Side-chain recognition between a nanobody and AF_1724

The starting design is a nanobody (VHH) of 119 residues that sits against a largely helical patch of AF_1724, an uncharacterized protein from Archaeoglobus fulgidus. Every structure and every effect on binding described here is predicted by computation, not measured.

Target sequence: MEEKFRNCILGLAVGDALGMPVEGLSIENIRQLYGEVRDFLPSPYGDLNAGEWTDDTEQMVVLAESILETVYFDPENFAERLKRWFLETNSRRIGPSSTKAISNLMRGVHWTRAGVFSDTCGAAMRVAPIGLVYHFSLNLVERYAEISARVTHTGTAAIGGAVAVAVAIACNVLDFSDEEMLEEVLRRVEAYDNLLAEKIRYANEISDRDVEYAVEKLGNSISSLDVVPMAFYSYFAGKDFEESLIKAVNAGGDADSIAAICGAIKGAKGFAIPERWLEGLKDREFLEELATKLYELHMRIVKLT

Starting nanobody: QVQLQESGGGLVQAGGSLRLSCAASGFISDTDAMGWYRQAPGKEREFVAAIVSGGGTYDADSVKGRFTISRDNAKNTVYLQMNSLKPEDTAVYYCAAMYTEGSTYTEYWGQGTQVTVSS

Co-folded model of the target and the binder:
């Protein structure tokens, strides 16, 4: 169980760092510039070194530290920590929906009203700690994922995307088969956004097709309607962690979010992360400690109940 | 258009105090936040303290209890009172204002003021 927590957190960060250099590029641009991305690269804009991650991993850490402090999810605590993070971070790869929502929070809008009507993937990309800590109750995982999304996003695909990712992680920690995990995800997601549920189902159905076909059918924009189904496609299409992450990164578009989500879900299943990626990952020891703390929190909660 | 002018930096002995000022020209009543950042030679710029428009102040753990941020809206000025200064506080201090209008996010930065704390 603890290894699944570690591989989920590290897998998210590895995916983020792998996708970072090709964010916004098409599959064709990636081919022309790099061929196939298989390893960490520095940012072409000079803002990040190879193995460094972005706001995806940073916001996941913010959520993790919030629940480590409050034990159960507290949206007011999370909103306060998001404001502090935004002020403290040197990263400016923050999505426009998250930026606007945090602006609302800074201006004194209560977290129940600060979220923006948007389907961008910022809520789904950070949600992993909820799926890990609360996996003993899929209903609680769903509820906390939904509330955590609403702090910044009120779009149905954004909320449904956060639910999908958190539930998939929880199911994988519980050793569900891929079929059982997908069934739980689809059943819950369709209550939020039918199109998202349909695209996640289709992502599984086309898992034998190549990445170009998947991007044509599912998309690769920053929308949860694209990112979340592409992450599930990549999860199903790869035989191991490495193959899934290479497919996710080389999808292009919002590649860092696609790969971060795929890496979290694949890591939660217990797939081993290639050591060469762990050796190159910025702040590996910090992320391993974070995962250990989340596991210890989970064990503390289940011992009290 | 917002322009920021820092003042109040200088040389001070460890344990001493300084007050930094940041005068804003232009319209700043709609900013999300105003704050102070610092950069020591060879290091990344780091957050020091900020005041948000909805009310509230935030400070880095390294300065908590020693530095206080405040704002004078009538003068469009933000202050950083720095007490119990340590050699580790030596840096260029930058004033920043963060502003969002619609979907557009903008950061305004001052030129910086040097603070040097001698042992």
């Amino acid at each position: 169980m603890e290894e699944k927590f570690r591989n989920c957190i590290l897998g998210l960060a590895v995916g983020d760092a792998l996708g970072m250099p090709v964010e916004g590029l098409s599959i064709e641009n990636i081919r022309q510039l790099y061929g196939e991305v298989r390893d960490f690269l520095p940012s072409p804009y000079g803002d990040l070194n190879a193995g460094e991650w972005t706001d995806d991993t940073e916001q996941m850490v913010v959520l993790a530290e919030s629940i480590l402090e409050t034990v159960y999810f507290d949206p007011e605590n999370f909103a306060e920590r998001l404001k502090r993070w935004f002020l403290e971070t040197n990263s400016r790869r923050i999505g426009p929906s998250s930026t606007k929502a945090i602006s609302n929070l800074m201006r004194g809008v209560h977290w129940t009203r600060a979220g923006v009507f948007s389907d961008t993937c910022g809520a789904a990309m950070r949600v992993a700690p909820i799926g890990l800590v609360y996996h003993f109750s899929l209903n609680l995982v769903e509820r906390y994922a939904e509330i955590s999304a609403r702090v910044t996003h009120t779009g149905t695909a954004a909320i449904g995307g956060a639910v999908a990712v958190a539930v998939a992680i929880a199911c994988n920690v519980l050793d569900f088969s891929d079929e059982e995990m997908l069934e739980e995800v689809l059943r819950r997601v369709e209550a939020y956004d039918n199109l998202l549920a349909e695209k996640i189902r289709y992502a599984n159905e086309i898992s034998d097709r190549d990445v170009e076909y998947a991007v044509e059918k599912l998309g690769n924009s920053i929308s949860s309607l694209d990112v979340v189904p592409m992450a599930f496609y990549s999860y199903f299409a790869g035989k191991d962690f490495e193959e899934s992450l290479i497919k996710a990164v080389n999808a292009g578009g919002d590649a860092d979010s696609i790969a971060a989500i795929c890496g979290a879900i694949k890591g939660a299943k217990g797939f081993a992360i290639p050591e060469r990626w762990l050796e190159g990952l910025k702040d590996r020891e910090f992320l391993e400690e974070l995962a250990t703390k989340l596991y210890e929190l989970h064990m503390r909660i289940v011992k009290l109940t | 258009q917002v322009q920021l002018q820092e003042s109040g930096g200088g040389l001070v002995q460890a344990g001493g105090s300084l007050r930094l000022s940041c005068a804003a020209s232009g319209f700043i009543s709609d900013t999300d936040a105003m704050g102070w950042y610092r950069q020591a030679p060879g290091k990344e710029r780091e957050f020091v303290a900020a005041i948000v428009s909805g009310g509230g102040t935030y400070d880095a753990d390294s300065v908590k209890g020693r530095f206080t941020i405040s704002r004078d809206n009538a003068k469009n000025t933000v202050y950083l009172q720095m007490n119990s200064l340590k050699p580790e506080d030596t840096a260029v201090y930058y004033c920043a204002a963060m502003y969002t209008e619609g979907s557009t996010y903008t950061e305004y930065w001052g030129q910086g003021t040097q603070v040097t704390v001698s042992s």

Residues are numbered sequentially along each chain, not by an antibody scheme. In the binder's CDR1, Asp32 forms a salt bridge with target Arg107 and a hydrogen bond with target Ser103. CDR2 runs from target Met106, met by Val52 and Gly54, to target Glu80, Lys83 and Arg84, met by Tyr58. Binder Phe47, Ala50, Tyr58 and Met98 gather around target Leu87, while CDR3 also reaches target Phe86, Arg92 and Thr99. Each step is compared with the reference, the best design up to that point.

1. Y105W, in CDR3, is predicted to bind more weakly. Tyr105 rests against target Phe86 and Thr99, but with tryptophan the nanobody adopts a different pose, placing the new ring among target Val71, Tyr72, Tyr134, Phe136, Leu140 and Ile301. The larger indole may fit the original site poorly, and the starting design remains the reference.

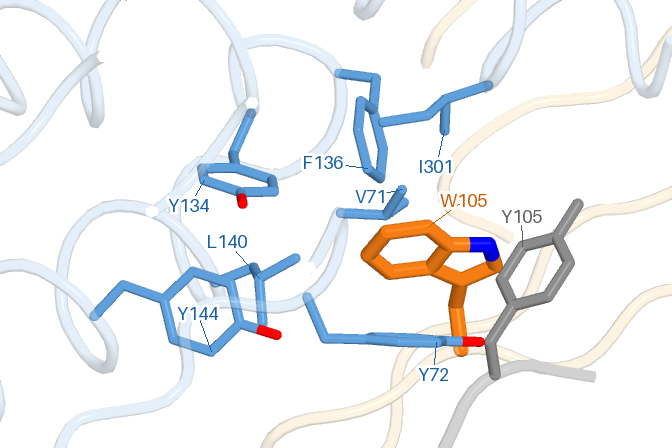
Y105W, with the reference overlaid on the variant, shows the old side chain in gray, the new one in orange and target residues including Tyr72, Tyr134 and Phe136 in blue. Each close-up shows one of several predicted models, with close polar atoms joined by dashes; only those that persist from model to model count as bonds in the text.

2. V52N, in CDR2, brings a large predicted loss. Val52 lies against target Met106, whereas the asparagine variant cannot be placed reliably on the target. A polar amide is probably a poor replacement for a compact, branched side chain beside methionine. Valine stays.

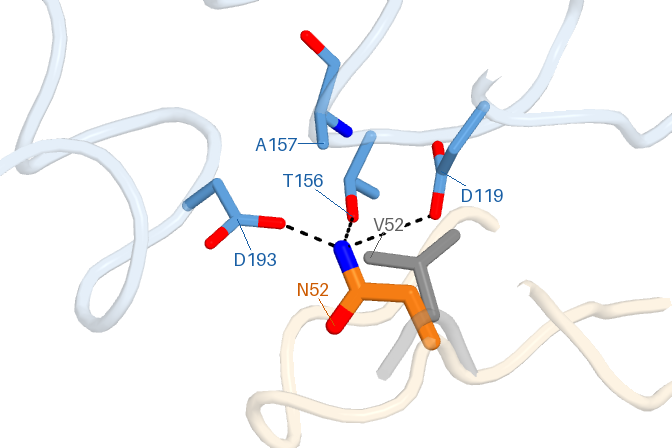
V52N is shown in an overlay with target Asp119, Thr156, Ala157 and Asp193.

3. G54N, in CDR2, leaves predicted binding about the same. The backbone hydrogen bond to target Met106 persists, and asparagine adds a contact with target Gly108. Binder Ser53 and Arg45 also gain contacts, but Tyr58 stops packing against target Arg84. These shifts bring no clear net benefit, and the substitution is not kept.

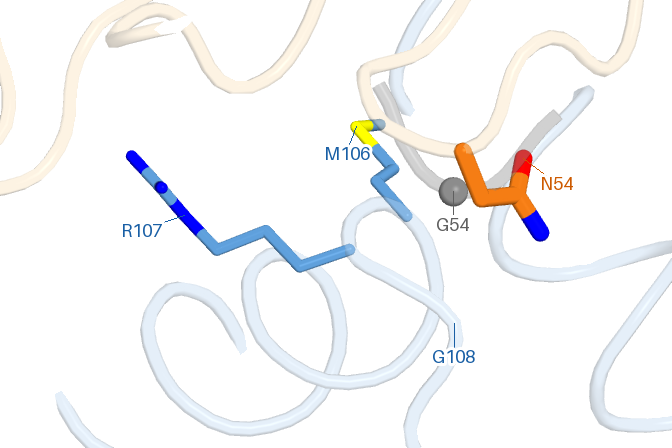
G54N is shown with target Met106, Arg107 and Gly108.

4. V52T is computed to be slightly favorable. Threonine has the branched shape of valine and still lies against target Met106, while adding a hydrogen bond to that residue's backbone. Set beside step 2, this suggests that polarity is useful here when the shape is preserved. The Thr52 variant becomes the reference.

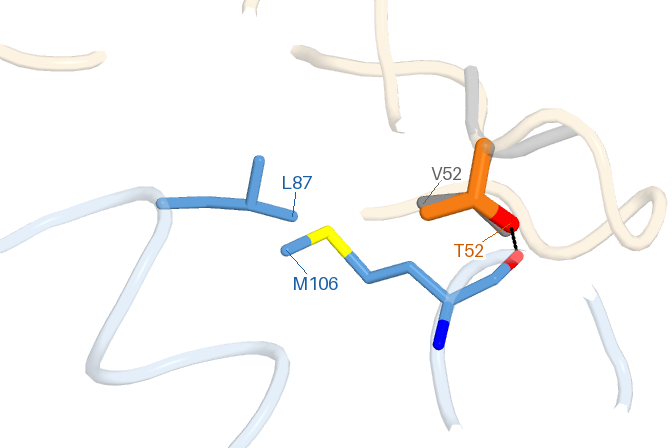
V52T is shown with target Leu87 and Met106.

5. D32T in CDR1 with D59H in CDR2 is predicted to bind far worse. In the reference, Asp32 engages target Ser103, Met106 and Arg107, and the backbone of Asp59 hydrogen-bonds to target Arg84. The variant has no dependable pose. Loss of the salt bridge to Arg107 is a plausible cause, though the two effects cannot be separated. Neither substitution is retained.

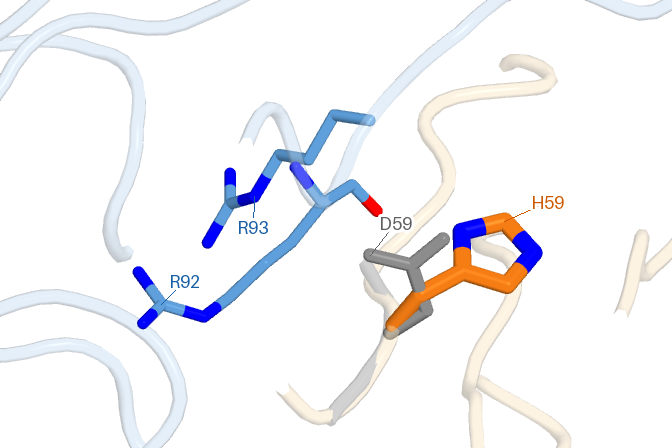
D59H is shown in an overlay with target Arg92 and Arg93.

6. G56D with D59Y, both in CDR2, gives a predicted gain. Gly56 makes no lasting contact, whereas Asp56 forms a salt bridge with target Lys83, despite lying near the like charge of target Glu80. Tyr59 keeps the backbone hydrogen bond to target Arg84. The new ion pair is the most visible explanation, but tyrosine may also contribute. Both substitutions enter the reference.

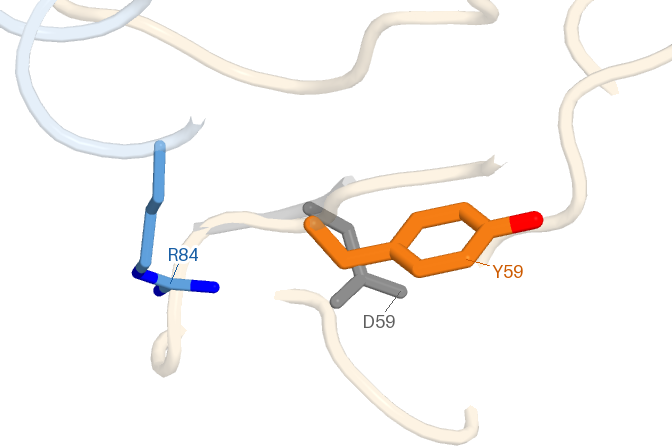
D59Y is shown with target Arg84.

7. D32S with D56G is computed to be strongly unfavorable. The pair removes the carboxylates that face target Arg107 and Lys83, and no reliable complex emerges. Losing a salt bridge in each of two loops probably leaves the nanobody poorly anchored. The reference keeps both aspartates.

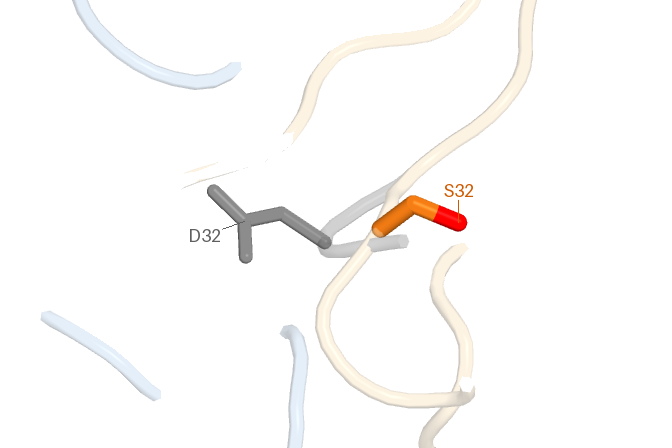
D32S is shown in an overlay, with no target residue near enough to be drawn.

8. D32Y in CDR1 with S103L in CDR3 is predicted to bind more weakly. Tyr32 packs against target Phe86, Ser103, Met106 and Arg107 but gives up the aspartate's salt bridge and hydrogen bond. The binder's own Ser103 only grazes target Pro96, whereas leucine lies against Pro96 and Lys100. Binder Thr100 also gains hydrogen bonds to target Ser103 and Arg107. The added contacts seem not to repay the lost charge pair, although neither substitution is tested alone. Both are set aside.

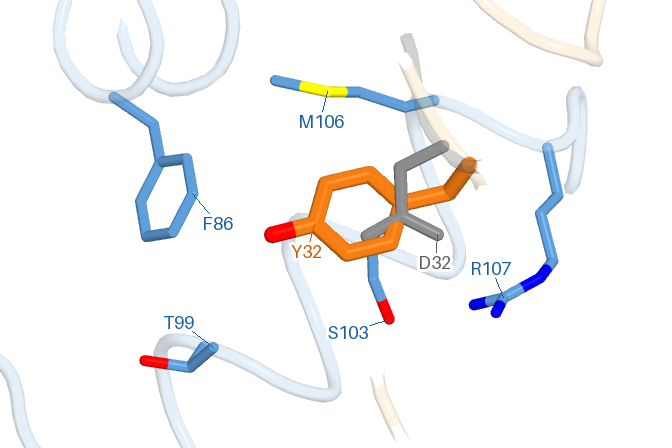
D32Y is shown with target Phe86, Thr99, Ser103, Met106 and Arg107.

9. D30V in CDR1 with D56G in CDR2 produces a large predicted loss. No pose can be trusted. Asp30 meets target Arg107 through its backbone, which valine could in principle do too, so suspicion falls on the missing salt bridge to target Lys83. Yet earlier references dock with Gly56, and that loss is therefore an incomplete explanation. The reference stands.

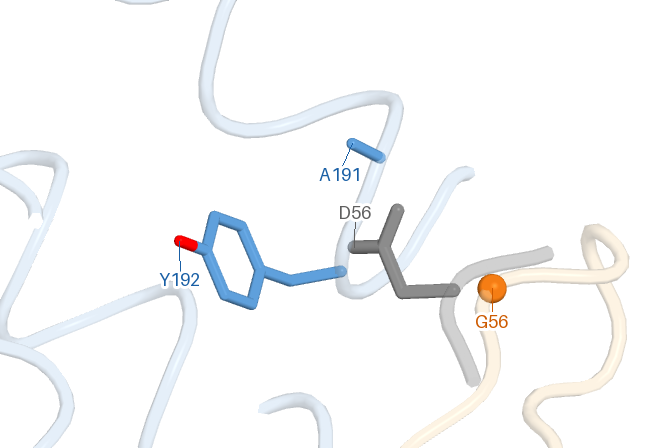
D56G is shown in an overlay with target Ala191 and Tyr192.

10. S53K with D56G, both in CDR2, is predicted to bind much more weakly. Ser53 lies at the edge of contact with target Met106 and Arg107. Lysine might be repelled by that arginine, while glycine removes the pairing with target Lys83, but the variant has no settled pose in which to check this. Neither is carried forward.

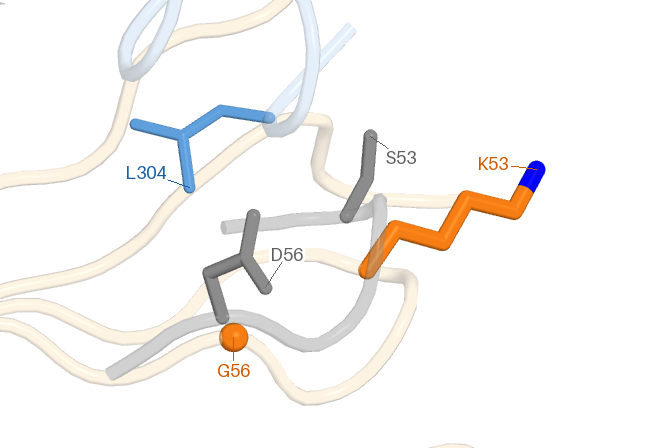
D56G and S53K are shown in an overlay with target Leu304.

11. D56N with Y58K, also in CDR2, is computed to be highly unfavorable. Tyr58 hydrogen-bonds to target Glu80 and Lys83 and packs along the helix that carries them. The substitutions remove this ring, neutralize position 56 and put a positive charge near target Lys83 and Arg84. Any of these could explain why the variant finds no convincing placement, and the reference is unchanged.

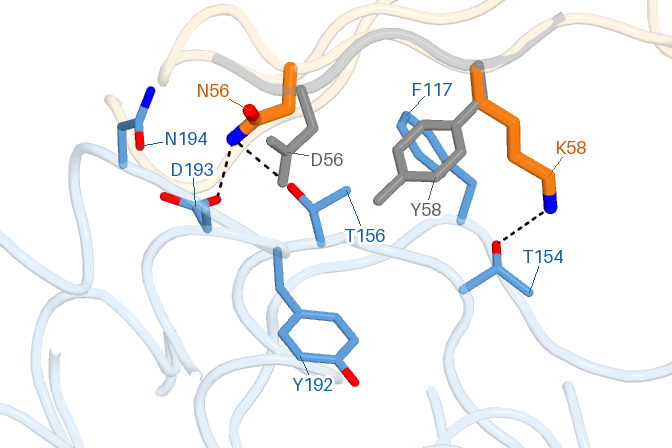
Y58K and D56N are shown in an overlay with target residues including Phe117, Thr154, Tyr192 and Asp193.

12. T31S in CDR1 with S103M in CDR3 is predicted to bind more tightly. Residue 31 only brushes target Arg107, before and after. Methionine, however, extends onto target Pro96 and Lys100, whose ring and aliphatic stem offer nonpolar surface that serine scarcely reaches. This packing is the likelier source of the gain, though it is not isolated. Leucine makes the same contacts in step 8, where D32Y may mask a benefit. Both T31S and S103M join the reference.

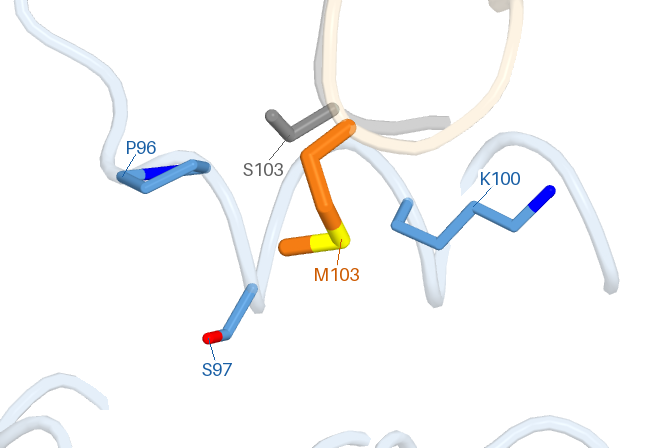
S103M is shown with target Pro96, Ser97 and Lys100.

13. D30Q in CDR1 with S53D in CDR2 is computed to be roughly neutral. Gln30 preserves the backbone hydrogen bond to target Arg107. Asp53 packs against that arginine without forming a salt bridge and gains a backbone hydrogen bond to target Met106. Elsewhere binder Thr100 and Met103 add contacts, while Tyr58 loses its packing against target Lys83. The pair is not adopted.

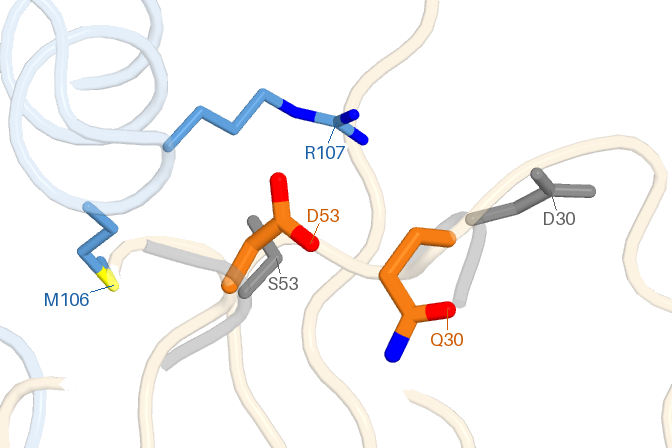
S53D and D30Q are shown with target Met106 and Arg107.

14. D30L in CDR1 with T52V in CDR2 makes little difference to predicted binding. Leu30 also keeps the backbone bond to target Arg107, suggesting that this side chain matters little. Val52 still touches target Met106 but lacks the hydrogen bond, whose predicted benefit in step 4 is only slight. The reference retains Asp30 and Thr52.

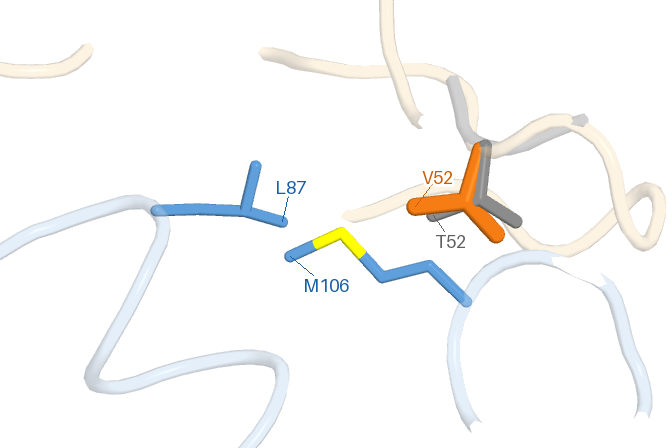
T52V is shown with target Leu87 and Met106.

15. D56N in CDR2 with Y105V in CDR3 is predicted to bind far worse. Asparagine cannot form the salt bridge to target Lys83, and valine is probably too short to cover target Phe86 and Thr99 as tyrosine does. The variant has no well-defined pose, and the share of each substitution is unknown. Neither is kept.

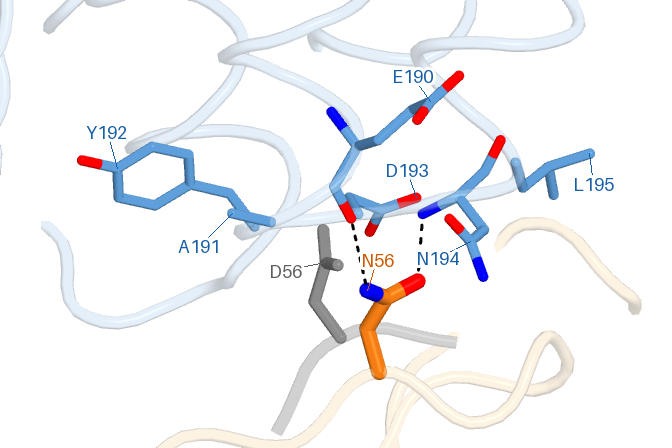
D56N is shown in an overlay with target residues Glu190 through Leu195.

The best design is the reference established in step 12. It carries T31S, V52T, G56D, D59Y and S103M, has a confidently modelled interface, and is predicted to bind far more tightly than the starting nanobody.

Final nanobody: QVQLQESGGGLVQAGGSLRLSCAASGFISDSDAMGWYRQAPGKEREFVAAITSGGDTYYADSVKGRFTISRDNAKNTVYLQMNSLKPEDTAVYYCAAMYTEGMTYTEYWGQGTQVTVSS

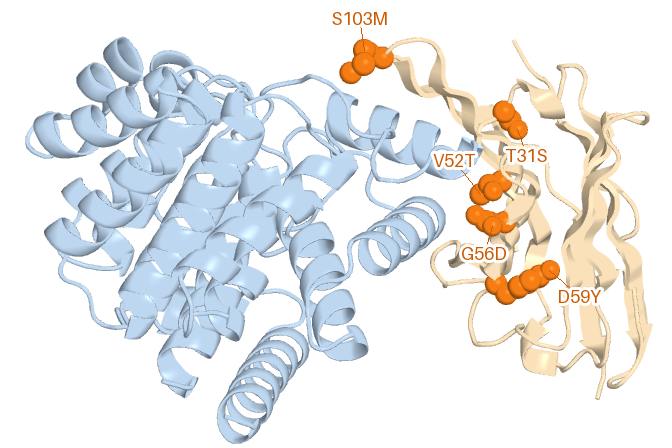
The final complex is shown with the target in pale blue, the binder in pale orange and the side chains that differ from the start as orange spheres.

For this target, the predictions favor a nonpolar center flanked by acidic side chains. Binder Phe47, Ala50, Tyr58 and Met98 surround target Leu87, while Asp32, Asp56, Asp61 and Glu107 pair with target Arg107, Lys83, Arg84 and Arg92, respectively. Of these binder positions, only 32, 56 and 58 are varied. Every replacement of Asp32, Asp56 or Tyr58 accompanies a predicted loss, though always alongside a second substitution.

Around that center, the predictions favor a small branched residue at binder position 52, with threonine slightly ahead of valine, and tyrosine at 105. They probably also favor a long nonpolar side chain at 103, while Tyr59 is supported only in company with Asp56. Positions 30 and 54 hydrogen-bond through their backbones and appear more tolerant. The changes to avoid are asparagine at 52, tryptophan at 105, removal of the carboxylates at 32 and 56 and, less certainly, lysine facing the target's basic residues.